Biochemist: What surface does this 63-residue minibinder cover on its target, a DUF4411 family protein from Bifidobacteriaceae?

The target is: MTQPSLMDSPFLIDANCLIEPYNRYYSPQFDLSTPFWRHLHDLVIKGQVAIIDKVRDEVYGHNCPEIDTWLDAVKSIMVACEKEDGIVQAYGTVLNQITRPENGYQLTAALEWADKHIADPWLIATAKFYSGTIVTFEQPQAELDRPWKHPKIPTVASQLSVNTESLFAFMQNVGGF

The starting binder is: NEEERMRAVLRVVGLRLLEIKSKRDGLSSEEVERLKRKIDSMVDGIDFAIDYGIYVERINRSI

Structure prediction before any mutation:
């Protein structure tokens, strides 16, 4: 098994945190060498940021050639979620969390996240296994909106004591951007 | 009813977990079918008043 060597408490990056900067802020046609993409690459190389294979697959599905090239450069050091028993066990814990109506979810929420193409439960499972923090743009759902039809990363992660933060908070906290 | 819907959801989740473990462990078709029947039996046997809250983890440990 060729899992990467991660630092303690690594950051797990969500697909939208790669796609949105590419589309809106750090376009590669002027900036294949921009500080943002170079620094993020260096953080992945040293194991401070981890990219899971499920997120890679989501990003490839958006057909963005420049970011696909960037991903290819770090492909060999991505987390292979299904090859790590501890991550698979945590994935079951994540799905169990959202099947229980007392936790605030409508009955079909687990069906949404059981889809093999959905990376979100794998992100939480991987962060739980590594004691890491998820980097995401998603916002937590309001308690007044229970029962929630769609699970969201910050809501489920919080219920499982997994930390989340925004891309911009991440950039500010780690520096070098 | 709610219990029937919950059993249907748990069956889908259990089958997803089996698919993952079957691929990782190289399970035979016979073993996969046996474990599907075991999942069905476990899901059908859930007493939601007593077993509430741990049934996905029970399925995961059993496959």
């Amino acid at each position: 098994m060729t899992q990467p060597s991660l630092m303690d408490s690594p950051f797990l990056i969500d697909a939208n945190c790669l796609i949105e900067p590419y589309n809106r802020y750090y376009s590669p046609q002027f900036d294949l060498s921009t500080p943002f993409w170079r620094h993020l690459h260096d953080l992945v190389i040293k194991g401070q940021v981890a990219i899971i294979d499920k997120v890679r697959d989501e990003v490839y599905g958006h057909n963005c050639p420049e970011i696909d090239t960037w991903l290819d450069a770090v492909k060999s050091i991505m987390v292979a979620c299904e090859k790590e028993d501890g991550i698979v066990q945590a994935y079951g814990t994540v799905l169990n969390q959202i099947t229980r109506p007392e936790n605030g979810y409508q009955l079909t929420a687990a069906l949404e996240w059981a889809d093999k193409h959905i990376a979100d439960p794998w992100l939480i499972a991987t962060a739980k296994f590594y004691s890491g923090t998820i980097v995401t743009f998603e916002q937590p759902q309001a308690e007044l909106d229970r029962p929630w039809k769609h699970p969201k990363i910050p809501t489920v992660a919080s219920q499982l004591s997994v930390n989340t933060e925004s891309l911009f908070a991440f950039m500010q906290n780690v520096g070098g951007f | 009813n709610e219990e029937e819907r919950m059993r249907a959801v748990l069956r889908v989740v259990g089958l997803r977990l089996l698919e993952i473990k079957s691929k990782r462990d190289g399970l035979s078709s016979e073993e996969v079918e046996r474990l599907k029947r075991k999942i069905d039996s476990m899901v059908d046997g859930i007493d939601f008043a007593i077993d509430y809250g741990i049934y996905v983890e029970r399925i995961n440990r059993s496959i």

Structural biologist: A mostly helical patch, with hydrophobic Y91, L95, L107 and L111 alongside acidic E82 and D85 and polar N96. The binder's first helix covers most of it, while a loop and the third helix meet N96. Structures and outcomes alike are computed: a prediction, not an assay, decides each verdict. Each design is compared with the parent, the best so far.

Biochemist: Does V9Q reduce the binder's affinity for the target?

Structural biologist: Yes, predicted affinity falls sharply. V9, in the first helix, rests against the target's L107 and L111. With glutamine there is no reliable pose, so I can only infer that a polar amide is poorly suited to those leucines.

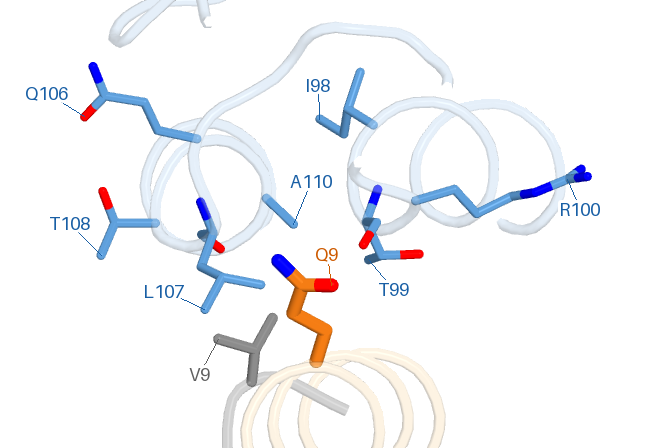
V9Q overlaid on the parent's pose, with the old side chain gray, the new one orange and target residues, including T99, L107 and T108, blue. The close-ups each come from a single predicted structure, whose polar contacts are dashed; the description keeps to bonds found in a majority of the models.

Biochemist: What's the binding outcome of M6R?

Structural biologist: A predicted improvement, so R6 joins the parent. Methionine at this first-helix position lies against the target's P101 and L107, and so does arginine. Its long carbon stem can plausibly stand in for methionine, but the unchanged contacts don't explain the gain.

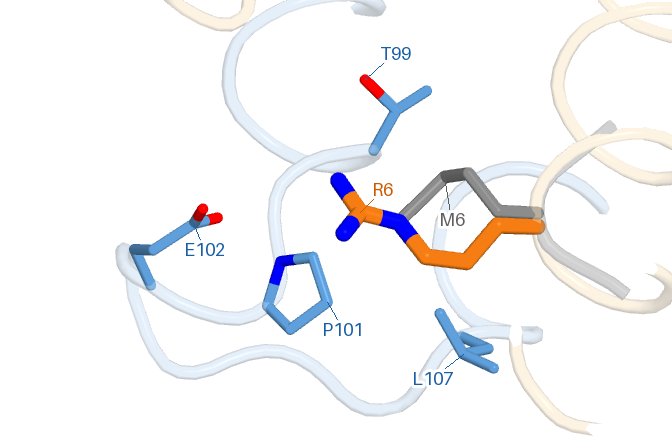
M6R beside the target's T99, P101, E102 and L107.

Biochemist: Is E57L with N60Q harmful or helpful to the complex?

Structural biologist: Very harmful, by prediction. In the third helix, E57 hydrogen-bonds to the target's T93 and touches N96, whereas leucine meets V88 and Q89 instead. N60 grazes those last two, and glutamine finds no lasting partner. The backbones of binder G53 and Y55 also lose their hydrogen bonds to N96. Losing these polar links probably matters, though neither substitution can be blamed alone.

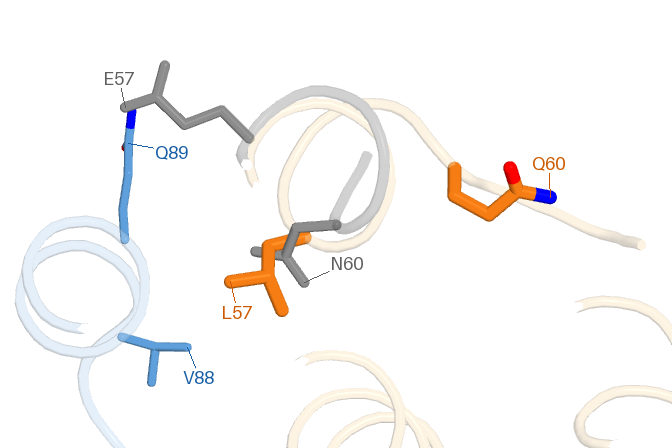
E57L and N60Q near the target's V88 and Q89, with the parent overlaid on the new pose.

Biochemist: Would the Y52T variant bind less well than the parent?

Structural biologist: No, it is expected to bind better, and T52 is kept. The loop tyrosine only brushes the target's R100, and threonine makes no persistent contact. Next door, binder D51 gains a salt bridge to R100, though it also approaches the target's negative E102. The smaller side chain may let the loop settle into that pairing.

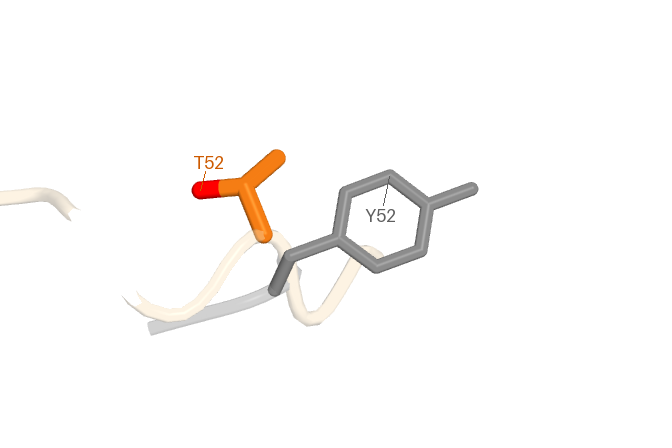
Y52T, with no target residue close enough to be drawn.

Biochemist: Is Y55R an upgrade?

Structural biologist: No, a large predicted downgrade. This third-helix position keeps its backbone hydrogen bond to the target's N96, but arginine brings positive charge near R100, and binder D51 loses its salt bridge there. Repulsion may unsettle the loop in this parent.

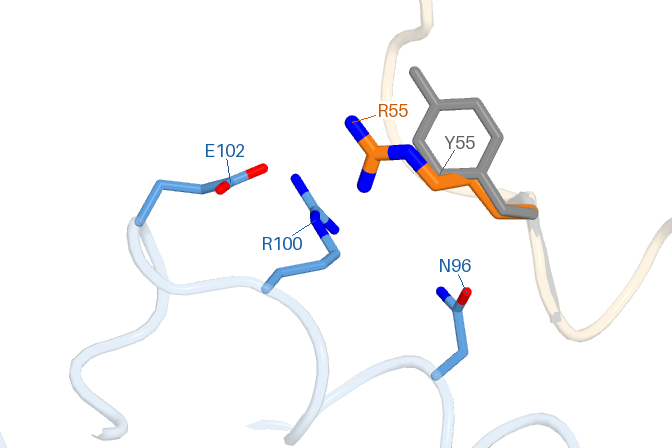
Y55R with the target's N96, R100 and E102.

Biochemist: Is it true that E57P would leave binding unaffected?

Structural biologist: No, modelled binding drops steeply. Proline keeps neither glutamate's hydrogen bond to the target's T93 nor its packing against T93 and N96. The pose shifts, and even the first helix loses touch with the target's P101 and E82. Proline may distort the third helix, but the design with leucine here also suffers, suggesting that glutamate's own contacts matter.

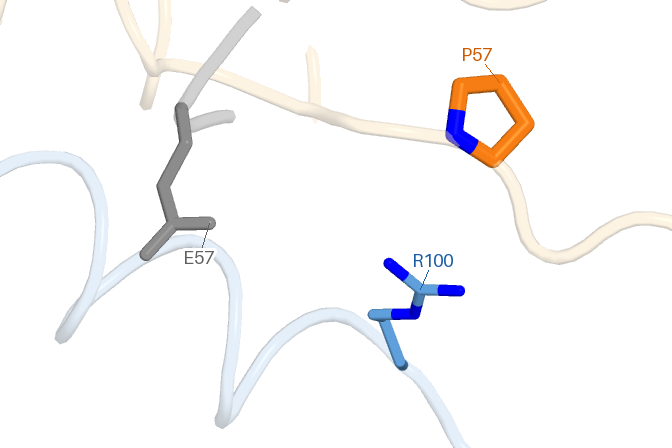
E57P and the target's R100, with the parent overlaid on the new pose.

Biochemist: Do L10S and I20M together reduce affinity?

Structural biologist: Yes, greatly in the prediction, and no dependable pose emerges. In the parent's first helix, L10 touches the target's T99, and I20 nestles among E82, V88, Y91 and W122. Serine removes hydrophobic surface, while methionine replaces a branched side chain with a more flexible one. Either or both could be responsible.

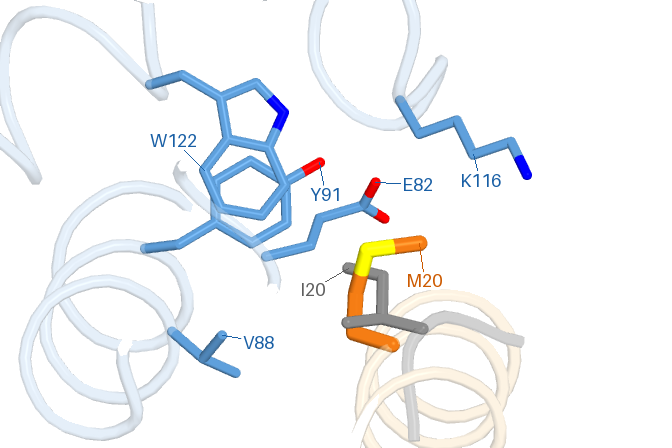
I20M among the target's E82, V88, Y91, K116 and W122.

Biochemist: What's the outcome of L17E with D51A?

Structural biologist: A large reduction in computed binding, again without a trustworthy pose. L17, in the first helix, leans on the target's Y91, where glutamate would put a charge against an aromatic ring. Alanine in the loop cannot make D51's salt bridge to R100. Both are plausible costs, and this design doesn't separate them.

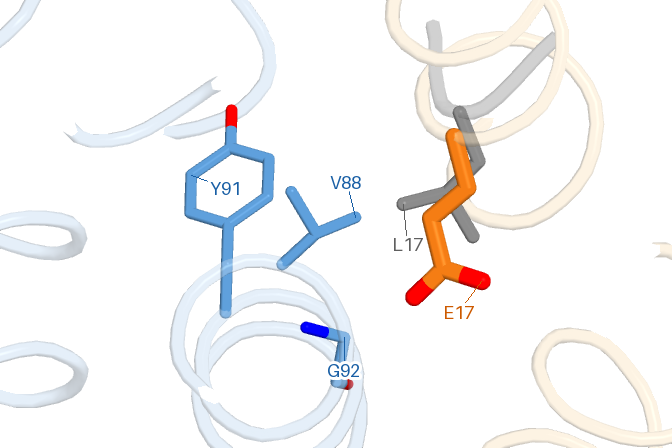
L17E beside the target's V88, Y91 and G92.

Biochemist: Is the pair R5L and N60L harmful or helpful?

Structural biologist: Helpful, the prediction says, and both enter the parent. In the first helix, L5 keeps arginine's contact with the target's L107 and adds T108. In the third, N60 by now hydrogen-bonds to the backbone of the target's V88, and leucine trades that for packing against V88 and Q89.

Elsewhere, binder E2 reaches L107, V9 reaches T108, and R6 forms a salt bridge with E102. Binder I20 leaves V88, and R16 loses both its salt bridge to E82 and its proximity to the positive K54. Extra hydrophobic packing may drive the gain, but neither leucine earns the credit alone.

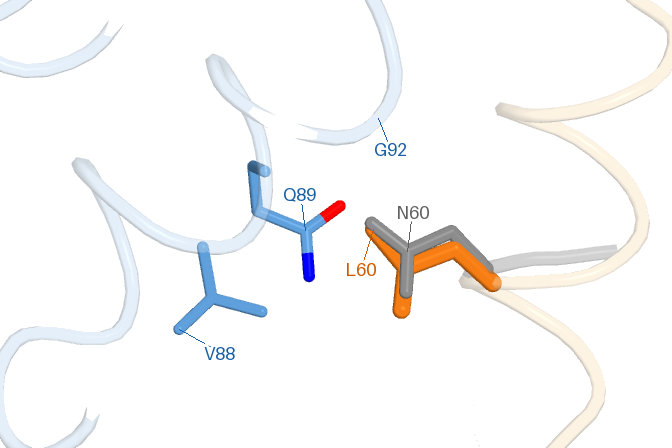
N60L with the target's V88, Q89 and G92.

Biochemist: Would I54N bind less well than this parent?

Structural biologist: No, it is predicted to bind about as well, so the parent stays. The loop isoleucine skims the target's N96, and asparagine hydrogen-bonds to it. Meanwhile binder R6 loses its salt bridge to E102, so gains and losses may cancel.

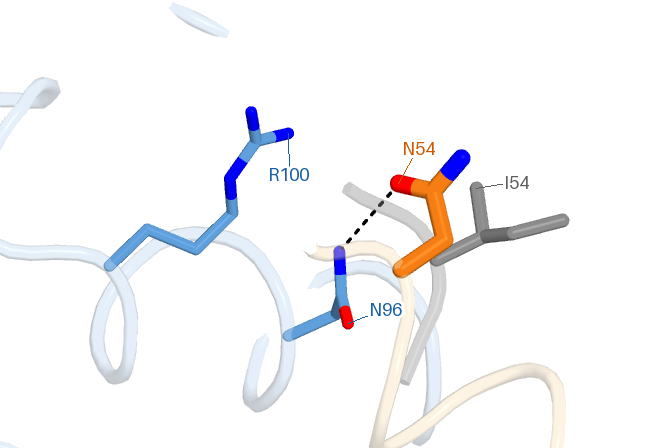
I54N near the target's N96 and R100.

Biochemist: Is N1S an upgrade?

Structural biologist: No, more of a predicted sidegrade, and it isn't kept. Neither small polar residue holds a contact with the target from the binder's amino terminus.

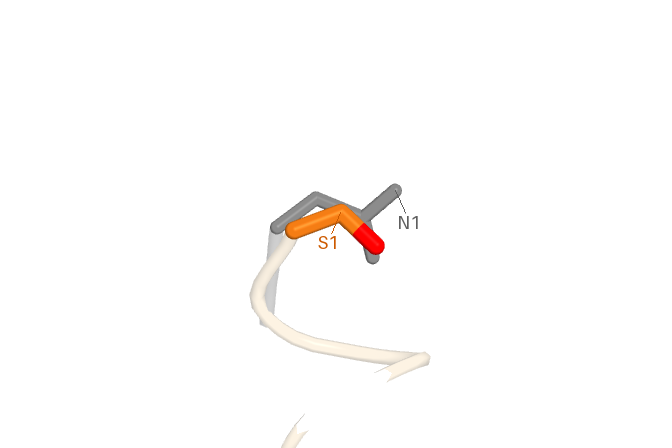
N1S, with no target residue near enough to appear.

Biochemist: Is it true that V13I would leave binding unaffected?

Structural biologist: Yes, expected binding is essentially unaffected, and V13 stays. Both side chains reach from the first helix to the target's L95, so there seems to be room for an extra carbon without any reward. Binder R24 gains packing against D85, while R6 loses its E102 salt bridge and R16 leaves A114.

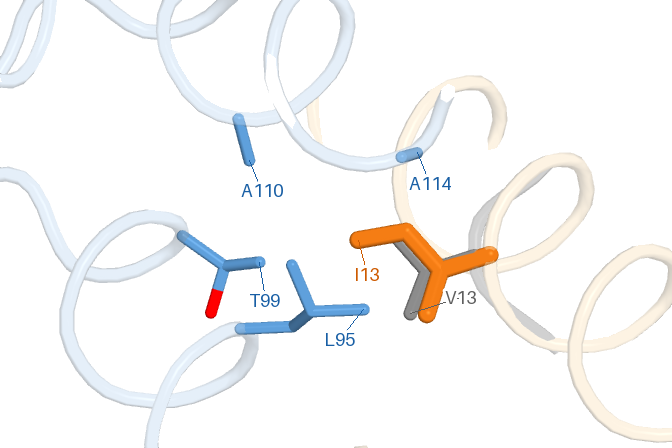
V13I among the target's L95, T99, A110 and A114.

Biochemist: Does V56H reduce affinity?

Structural biologist: Yes, computed affinity is far lower. V56, in the third helix, fits against the target's G92 and N96, with a backbone hydrogen bond to N96. Histidine still touches and hydrogen-bonds to N96 but loses G92, and binder Y55 and E57 lose their own hydrogen bonds to N96. Glycine lets a helix approach closely, and the ring is probably too bulky for that fit.

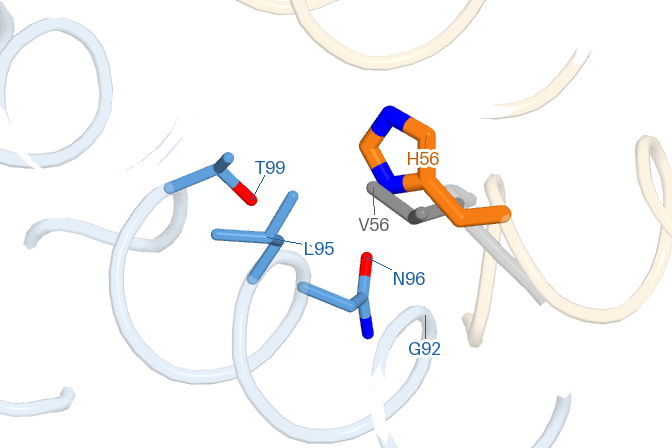
V56H with the target's G92, L95, N96 and T99.

Biochemist: What's the binding outcome of I20L?

Structural biologist: No meaningful predicted shift, so I20 remains. Isoleucine here contacts the target's E82, Y91, K116 and W122, while leucine retains only E82 and W122. Binder R24 gains a hydrogen bond to E82's backbone and V56 reaches L95, which may compensate.

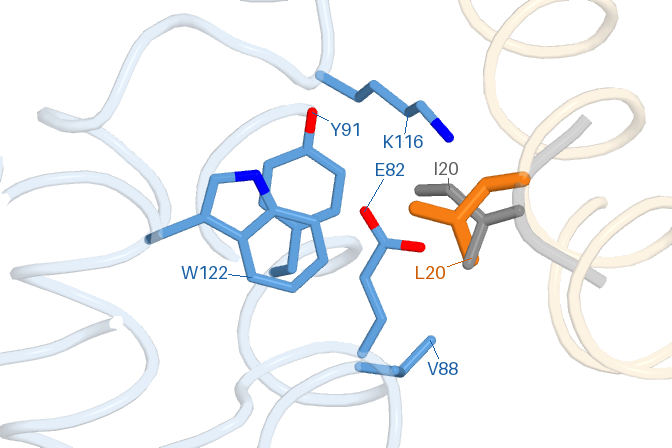
I20L among the target's E82, V88, Y91, K116 and W122.

Biochemist: Is G53D with Y55R harmful or helpful?

Structural biologist: Neither; the prediction is roughly neutral, and the pair isn't kept. Both positions retain their backbone hydrogen bonds to the target's N96. R55 again sits near the positive R100, but the loop's new D53 lies against R100 too, and binder R16 regains its salt bridge to E82. Aspartate may offset the added positive charge. However, the parent has changed since Y55R alone, so D53 isn't established as the reason.

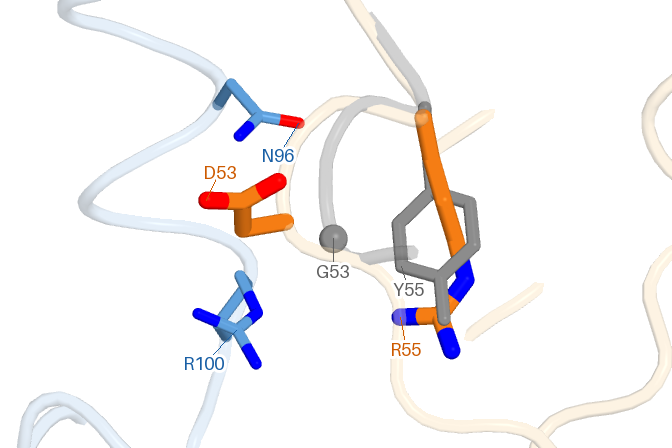
G53D and Y55R beside the target's N96 and R100.

Biochemist: Would E2D bind less well than the parent?

Structural biologist: No, about as well in the prediction, and E2 stays. Both acids touch the target's L107 from the start of the first helix, so the shorter side chain preserves both charge and contact.

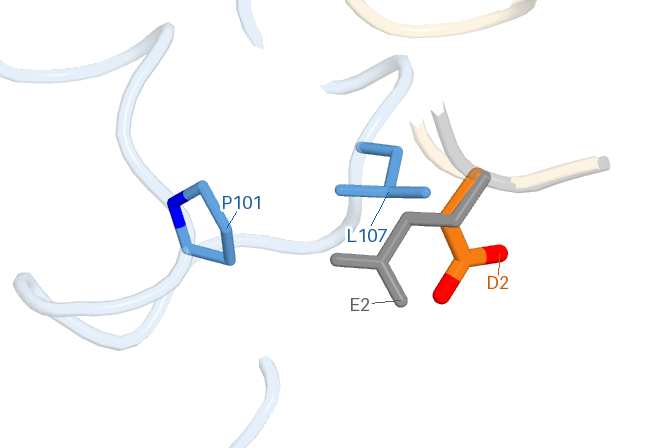
E2D near the target's P101 and L107.

Biochemist: Which design comes out best overall?

Structural biologist: The one carrying R5L, M6R, Y52T and N60L. It is predicted to bind far better than the start, with a confidently modelled interface.

Its sequence is: NEEELRRAVLRVVGLRLLEIKSKRDGLSSEEVERLKRKIDSMVDGIDFAIDTGIYVERILRSI

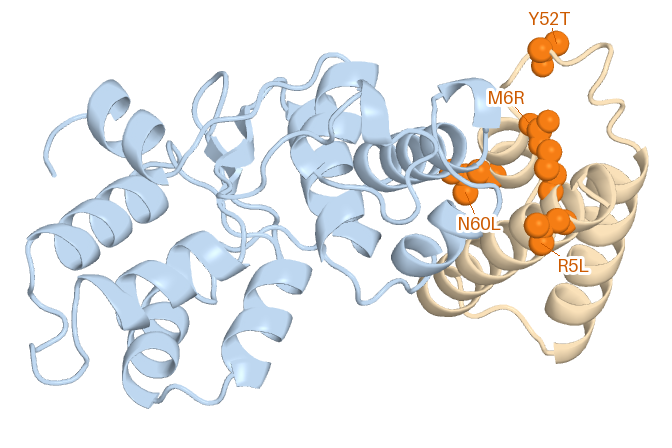
The final complex, with the target pale blue, the binder pale orange and side chains that differ from the start as orange spheres.

Biochemist: So what does this target want from a binder?

Structural biologist: The predictions favor a hydrophobic face on the first helix: binder L5, V9 and V12 over the target's L107, T108 and L111, L10 on T99, V13 on L95, and L17 and I20 around Y91 and W122. Isoleucine at 13 or leucine at 20 is tolerated. Toward the ends of that face, binder R6 and R24 pair with the target's E102 and D85.

On the loop and third helix, they favor backbone hydrogen bonds from positions 53, 55 and 56 to the target's N96, a compact V56 against G92, and E57 bonded to T93 and N96. Binder L60 covers V88 and Q89, though its benefit is seen only together with L5.

They argue against glutamine at 9, histidine at 56, proline at 57 and, probably, uncompensated positive charge near the target's R100. Polar residues at 10 or 17 and leucine at 57 also look risky, though that evidence comes only from paired substitutions.